The target was the protein with UniProt accession F1RD40, possibly one domain of it.

Target sequence: FNISVQSGYEAISQELCVVTCLKDLTSVVDIKTSSRPAMIGSLTDGSTETFWESGDEDKNKTKSITISCVKGINASYVSVHVDNSRDIGNKVTSMIFLCGKAVEDLCRIKQIDLDSRHMGWVTSELPGGDHHVIKIELKGPENTLRVRQVKVLGWKEGESIKIAGQISASVAQQKNCEA

Starting antibody Fv: VH: QVQLVQSGAEVKKPGASVKVSCKASGYTFTVYDIHWVRQATGQGLEWMGWMNPYSGDTYYAQKFQGRVTMTRNTSISTAYMELSSLRSEDTAVYYCAREGINWPYFDYWGQGTTVTVSS VL: QSVLTQPPSVSAAPGQKVTISCSGSSSNIGDKHVHWYQQLPGTAPKLLIYDNNKRPSGIPDRFSGSKSGTSATLGITGLQTGDEADYYCGTWDSSLSSGVVFGGGTKLTVL

Modelled complex:
């Protein structure tokens, strides 16, 4: 177990803020879960001691977290914190990241598989372009699963991105969703 | 426009079966679960179960377990509910309803199908 | 008896305010979103409020919803005669037979 692996999102976030002025946008995006909406506050409270746990209203649907951005909010990275070492009966072993203009038009970006002892952040870079919805599909071996934090890093329109022209341009350029 | 159009009214005798259809249009049929809800005259709403049109999976409320079957034909975007061994207590308006994308709220409803069970 | 409890009727004059309560438990309202449906006479139910307090497109802002603990409330201001209808709360219940539950309905009369 290595602390530097555990804080990968935080390390990326600090580096990007210095170079590009990317910001933590988690408080200005709309976050929904597929179930147990009463527990959504645990995803954004800044604590890895609290959790959202999926509920039976998911039925046979894939469990998920959906993030919606209003016009002018540009998400560049999304990070999800899970702790399979504590959440023994509620593990997350696979995450699929999707984005698009609407929930009905999502494209897969990336799949990340996690071992049964994973503890820490899982981060996906988001493609550039005009996307308003990010979805994270979650899988695990049990009937329920837990997520402990979600973070969104990006920038708002109307805020200056002038720090490092060439490097800033490469970070500000975002890939389109694979259609 | 999202639309759910149900089959016409039915009159049945006790012990018979009824099959109600619900044709969906204006959206991708397989993306949204379909629920069935009934309402006896002057009474409240009673949930009967759900059906996933992609997989065909179903879940029935305990009261209807063993008497209800929910199916679909994806090629014509149509859901079906069949209720067997009808009793006079089954006289009601039967609705299909589309589940919202993330949570089980019903954003669109069919017009209802009146089923009357009488001797 | 319904899992969710609503008053059977409420009434008020045009222009006035009413609230309709929906009382449940920790296995439903305490843990899940609450939704509200309006059923005008002779018609199918229509989604009025979803996710506790959100209005679908076309629903005027004089309709509002809130949730606290194991109870939810539908608020209607500026009552109009066209608001006479039955109003139902609905949610998911995780108890013995997991599924959708509705309140018994509230008949609104505008005098």
């Amino acid at each position: 177990f290595n602390i530097s692996v555990q804080s990968g999102y935080e390390a990326i976030s600090q580096e990007l803020c210095v170079v590009t002025c990317l910001k933590d946008l988690t408080s200005v995006v709309d976050i929904k879960t597929s179930s147990r909406p009463a527990m959504i506050g645990s995803l954004t409270d800044g604590s890895t001691e609290t959790f959202w746990e999926s509920g039976d209203e998911d039925k046979n649907k894939t469990k998920s977290i959906t993030i919606s951005c209003v016009k002018g909010i540009n998400a560049s990275y999304v990070s999800v914190h899970v702790d399979n070492s504590r959440d023994i009966g509620n593990k997350v072993t696979s995450m699929i990241f999707l984005c698009g203009k609407a929930v009905e038009d999502l494209c897969r970006i990336k799949q990340i598989d996690l071992d049964s002892r994973h503890m820490g952040w899982v981060t996906s870079e988001l493609p550039g372009g005009d996307h308003h919805v990010i979805k994270i599909e979650l899988k695990g071996p049990e009937n329920t699963l837990r997520v402990r934090q979600v973070k969104v890093l990006g920038w708002k329109e109307g805020e200056s991105i002038k720090i490092a022209g060439q490097i800033s341009a490469s970070v500000a350029q975002q890939k389109n969703c694979e259609a | 426009q999202v639309q759910l159009v149900q089959s016409g009214a039915e009159v049945k005798k006790p012990g018979a079966s009824v099959k109600v259809s619900c044709k969906a249009s204006g959206y991708t049929f397989t993306v949204y679960d379909i629920h069935w809800v009934r309402q006896a005259t002057g009474q409240g709403l009673e949930w009967m179960g759900w059906m996933n049109p992609y997989s065909g999976d179903t879940y029935y409320a305990q009261k209807f377990q063993g008497r209800v079957t929910m199916t679909r034909n994806t090629s014509i975007s149509t859901a079906y509910m069949e209720l067997s061994s009808l009793r006079s207590e089954d006289t009601a308006v039967y609705y299909c309803a589309r589940e919202g994308i993330n949570w089980p709220y019903f954003d669109y409803w069919g017009q209802g199908t009146t089923v009357t069970v009488s001797s | 008896q319904s899992v969710l409890t609503q008053p059977p009727s409420v009434s008020a004059a045009p222009g006035q305010k009413v609230t309709i309560s929906c009382s449940g438990s920790s296995s439903n309202i305490g843990d899940k979103h609450v939704h509200w449906y309006q059923q005008l006479p002779g018609t199918a139910p229509k989604l009025l409020i979803y996710d506790n307090n959100k209005r679908p497109s076309g629903i005027p802002d004089r309709f509002s919803g809130s949730k606290s603990g194991t109870s939810a409330t539908l608020g209607i201001t500026g009552l109009q005669t066209g608001d006479e209808a039955d109003y139902y709360c609905g949610t998911w219940d995780s108890s013995l037979s997991s599924g959708v539950v509705f309140g018994g309905g509230t008949k609104l009369t505008v005098l």

None of these binders was made or assayed; all structures and outcomes are computed predictions.

The first variant carried H:V31L in CDR-H1 (H: and L: mark the heavy and light chains, each numbered sequentially; target residues have no prefix). The valine had no steady contact with the target. The mutation was expected to leave affinity intact. Leucine found no partner either, and although some CDR-H3 contacts shifted, the starting design remained the parent, the best design so far.

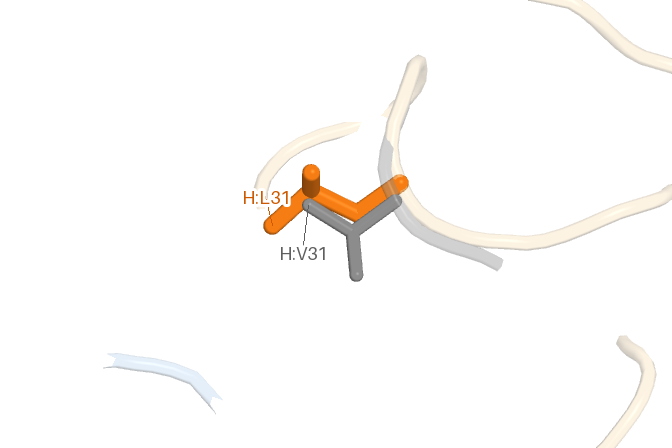
H:V31L, with the old side chain gray and the new one orange; target residues, blue in close-ups, are too distant to be drawn. Only one of the repeated predictions is pictured each time, with dashes for its possible hydrogen bonds; some don't hold up in repeat predictions, and the text doesn't count them.

H:V31D put a negative charge in place of the same valine. In the prediction, it appeared to be neutral. The aspartate did not engage the target, and the loss of hydrogen bonds from H:Y32 to E104 and from H:W103 to the T33 backbone carried no evident cost. The parent was kept.

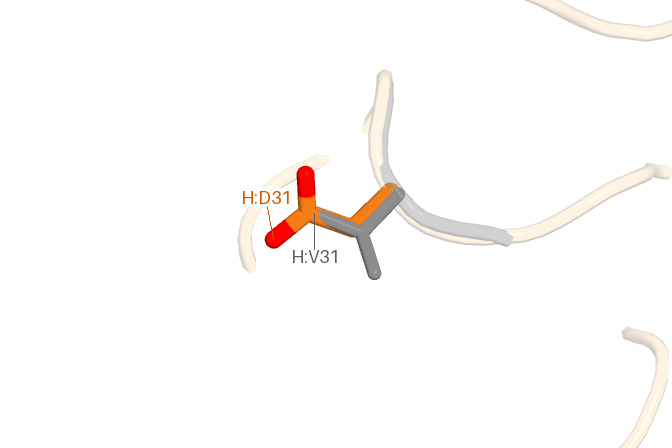
H:V31D, with the old binder laid onto the new pose and no target residue near enough to draw.

H:V31S exchanged that valine for a small polar residue. Given this mutation, the model expected slightly improved binding, and the variant became the parent. Serine also made no steady contact, and the same hydrogen bonds disappeared as with aspartate, so the contacts did not explain the gain.

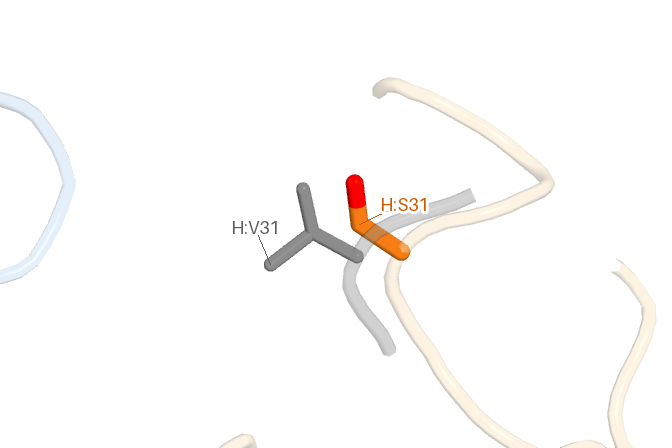
H:V31S, with no target residue near enough to draw.

H:W103V shrank a CDR-H3 tryptophan that lay against T33, S34, S35, P37 and E57. Binding was expected to stay level with the parent, which was retained. Valine only grazed S34, while the backbones of H:G100 and H:I101 gained hydrogen bonds to K61. Either these made up for the lost packing, or the large ring had contributed less than its footprint suggested.

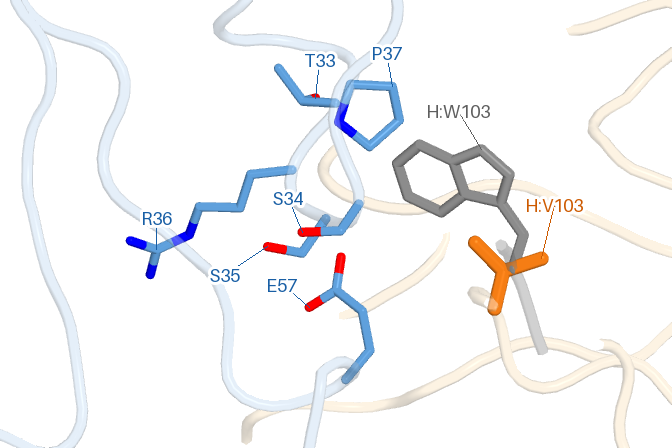
H:W103V beside target residues T33, S34, S35, P37 and E57.

L:D51W replaced the CDR-L2 aspartate that formed a salt bridge with the target's K32. With this mutation, predicted binding went down sharply, and the variant was dropped. The complex could not be modelled reliably, so no new contacts could be assigned. Losing the charge pair, forcing in a bulky ring, or both may have been responsible.

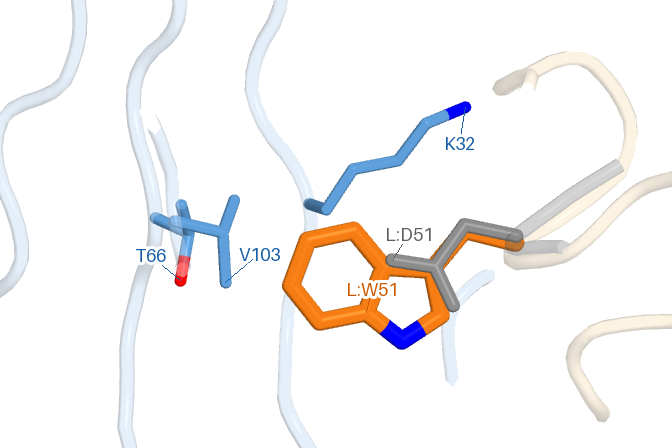
L:D51W near target residues K32, T66 and V103, with the old binder laid onto the new pose.

L:D31Y changed a CDR-L1 aspartate that rested against R36 and paired with its charge. If this mutation were made, the model indicated, binding would probably be severely compromised. The aspartate therefore stayed. The variant's placement on the target was uncertain, but a neutral ring was presumably a poor substitute for a carboxylate facing arginine.

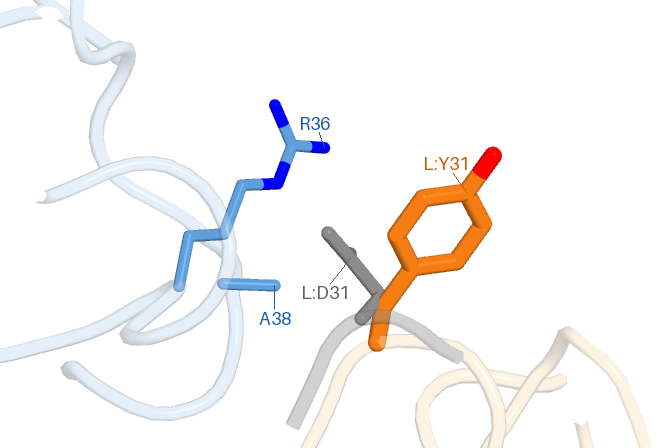
L:D31Y near target residues R36 and A38.

H:W103Y returned to the tryptophan spanning T33 to S35, P37 and E57. This mutation was expected to raise affinity, and it joined H:V31S in the parent. Tyrosine covered less of the target, packing against P37 and E57, but it added a hydrogen bond to E57. Neither tryptophan nor valine had made that bond, which suggested that a well-placed hydroxyl mattered more here than bulk.

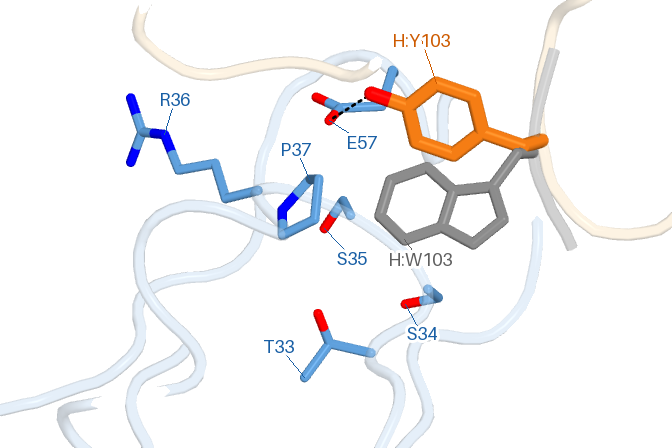
H:W103Y beside target residues T33, S34, S35, P37 and E57.

L:H33W enlarged a CDR-L1 histidine that touched P37. By the calculation, the mutation appeared neutral for binding, and it was not kept. Tryptophan reached K32 and I40 as well as P37, and H:I101 gained a backbone hydrogen bond to K32 and contact with V103. L:D31, however, no longer packed against R36. A wider hydrophobic contact was apparently not enough.

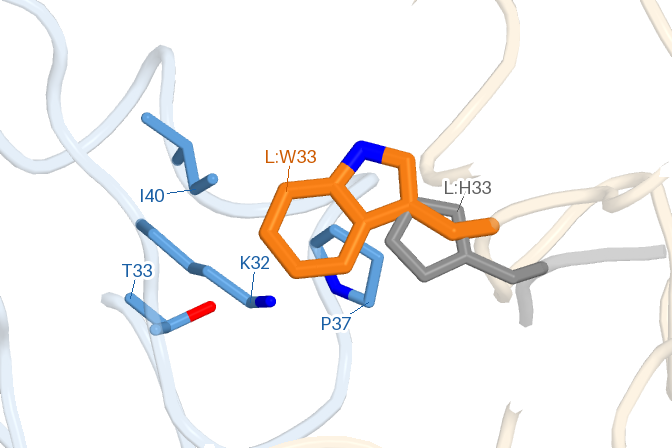
L:H33W among target residues K32, T33, P37 and I40.

H:P104R altered the CDR-H3 proline that sat against E57. Given arginine here, the model expected greatly diminished binding, so the proline remained. No dependable structure emerged. Although arginine might seem a natural partner for glutamate, proline may have held the loop in shape, or the site may have lacked room for a long charged side chain.

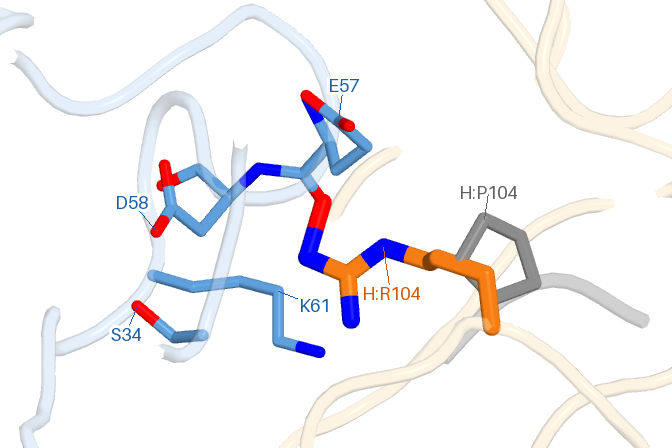
H:P104R near target residues S34, E57, D58 and K61.

L:H33Y put tyrosine in place of the histidine next to P37. Binding was expected to increase greatly relative to the parent, and this variant took its place. The ring packed against K32 and P37, and the residue hydrogen-bonded to the T33 backbone. H:I101 gained a backbone bond to K32 and contacts with V103 and E104, while L:K54 no longer lay close to the like charge of K32. Tryptophan had produced most of these changes without benefit, so the bond to T33 was the likeliest source of the advantage.

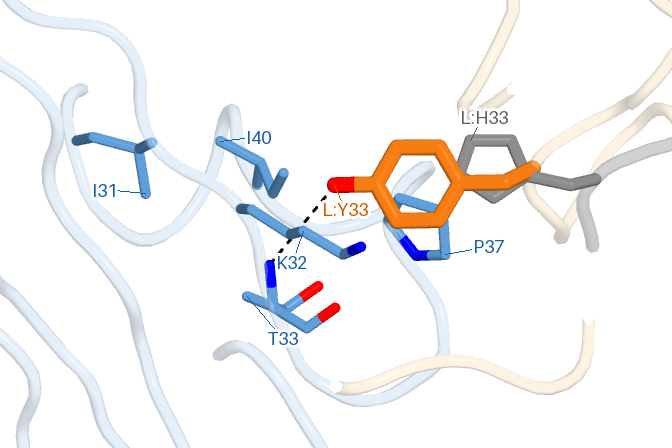
L:H33Y among target residues I31, K32, T33, P37 and I40.

H:Y103Q removed the tyrosine that now lay against S34 and E57 and hydrogen-bonded to the latter. Modelled binding fell steeply, and the parent stood. Glutamine bonded to the backbone at T33 and S34 instead, and H:I101 lost its hold on K32 and V103. New heavy-chain contacts with N60 did not make up the difference. Polarity alone seemed insufficient; the position probably benefited from a ring that delivered its polar group to E57.

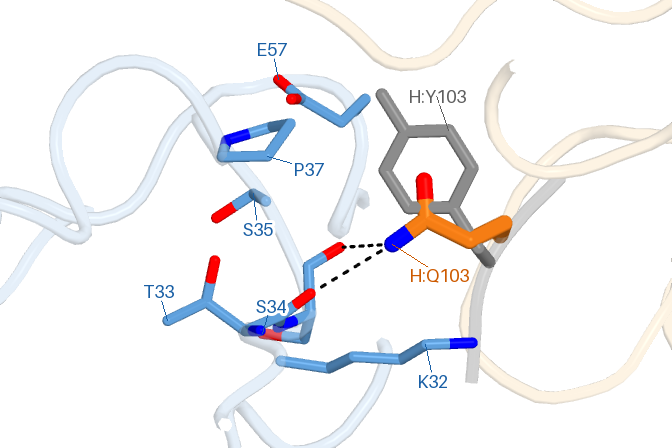
H:Y103Q beside target residues T33, S34, P37 and E57.

H:N102Y replaced the neighbouring CDR-H3 asparagine, which hydrogen-bonded to K135. Were this mutation made, binding would probably be weaker, according to the model, and it was set aside. Tyrosine lay against V103 and bonded to its backbone, while H:I101 again lost its contacts with K32 and V103. The ring seemed to have given up the lysine only to compete with its own neighbour.

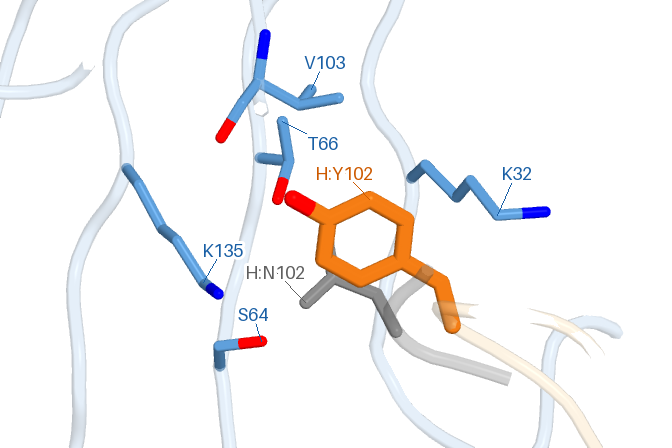
H:N102Y near target residues K32, S64, T66, V103 and K135.

H:N102D swapped the same asparagine, the partner of K135, for an acid of nearly identical shape. The mutation was expected to raise affinity slightly and was carried forward. The hydrogen bond became a salt bridge with K135, and other contacts were unchanged. Adding a complementary charge without adding bulk probably accounted for the modest gain.

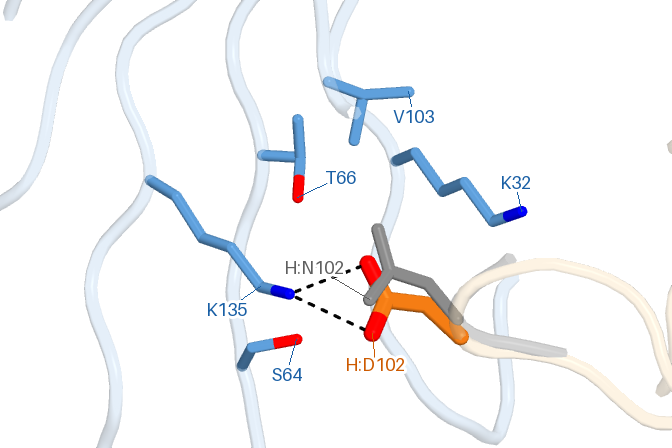
H:N102D near target residues K32, S64, T66, V103 and K135.

L:G30W placed a large ring on a CDR-L1 glycine that only brushed A38. In the prediction, it appeared to make little difference to binding, and the glycine was retained. Tryptophan packed against A38, but L:D31 lost its packing with R36, H:I101 lost its backbone bond to K32, and H:D102 switched from K135 to K32. The new contact may simply have been offset by these rearrangements.

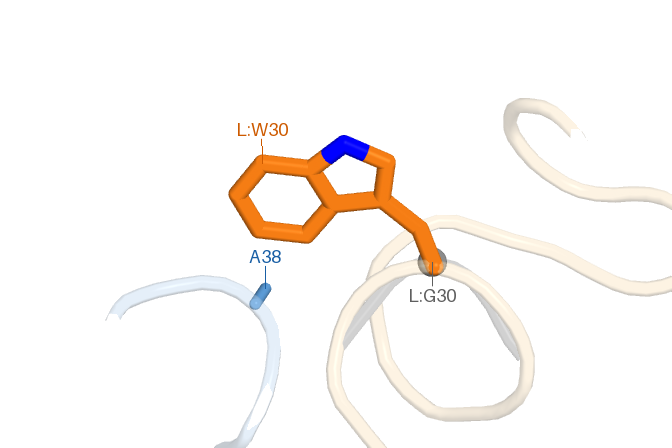
L:G30W beside target residue A38.

L:Y33G stripped away the side chain that packed against K32 and P37 and bonded to the T33 backbone. Given this mutation, the model expected much weaker binding, and the tyrosine stayed. Glycine scarcely reached P37. H:I101 lost K32 and V103, H:D102 traded K135 for K32, and L:K54 again approached the like charge of K32. The tyrosine thus seemed to support the nearby CDR-H3 contacts as well as making its own.

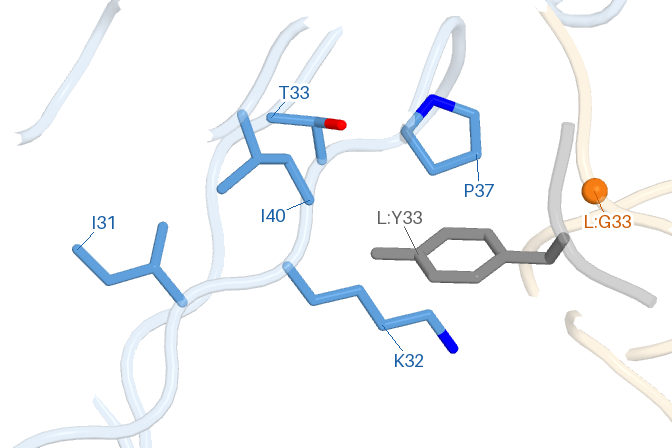
L:Y33G among target residues I31, K32, T33, P37 and I40.

The best design overall carried H:V31S/H:N102D/H:W103Y/L:H33Y. It was predicted to bind far better than the starting Fv, and its interface was modelled with confidence.

Final design: VH: QVQLVQSGAEVKKPGASVKVSCKASGYTFTSYDIHWVRQATGQGLEWMGWMNPYSGDTYYAQKFQGRVTMTRNTSISTAYMELSSLRSEDTAVYYCAREGIDYPYFDYWGQGTTVTVSS VL: QSVLTQPPSVSAAPGQKVTISCSGSSSNIGDKYVHWYQQLPGTAPKLLIYDNNKRPSGIPDRFSGSKSGTSATLGITGLQTGDEADYYCGTWDSSLSSGVVFGGGTKLTVL

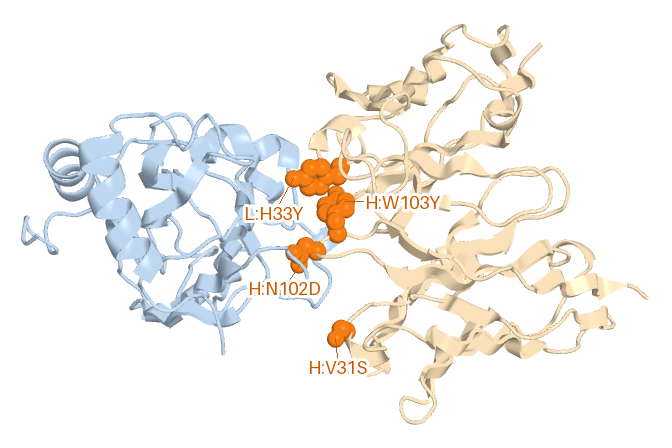
The final complex, with the target pale blue, the binder pale orange and the side chains that differ from the start as orange spheres.

For this target, the predictions favored tyrosines that both packed and hydrogen-bonded: above all L:Y33, against K32, P37 and the T33 backbone, and then H:Y103, against E57. They also favored acids opposite the target's basic residues, with L:D31 at R36, L:D51 at K32 and, for a slight gain, H:D102 at K135. Proline was preferred to arginine at H:104, and serine had a small, unexplained edge at H:31. The modelled interface also included H:D33 and H:E99 at K59, and L:K32, L:W92, L:S94 and L:S98 around D56, although no variant probed them.

The changes to avoid were aromatic residues in place of L:D31 or L:D51, tyrosine at H:102, glutamine at H:103, arginine at H:104 and glycine at L:33. Extra tryptophan bulk at L:30 or L:33 brought no predicted benefit. At the interface, the predictions favored side chains that fitted their site and met a specific polar partner.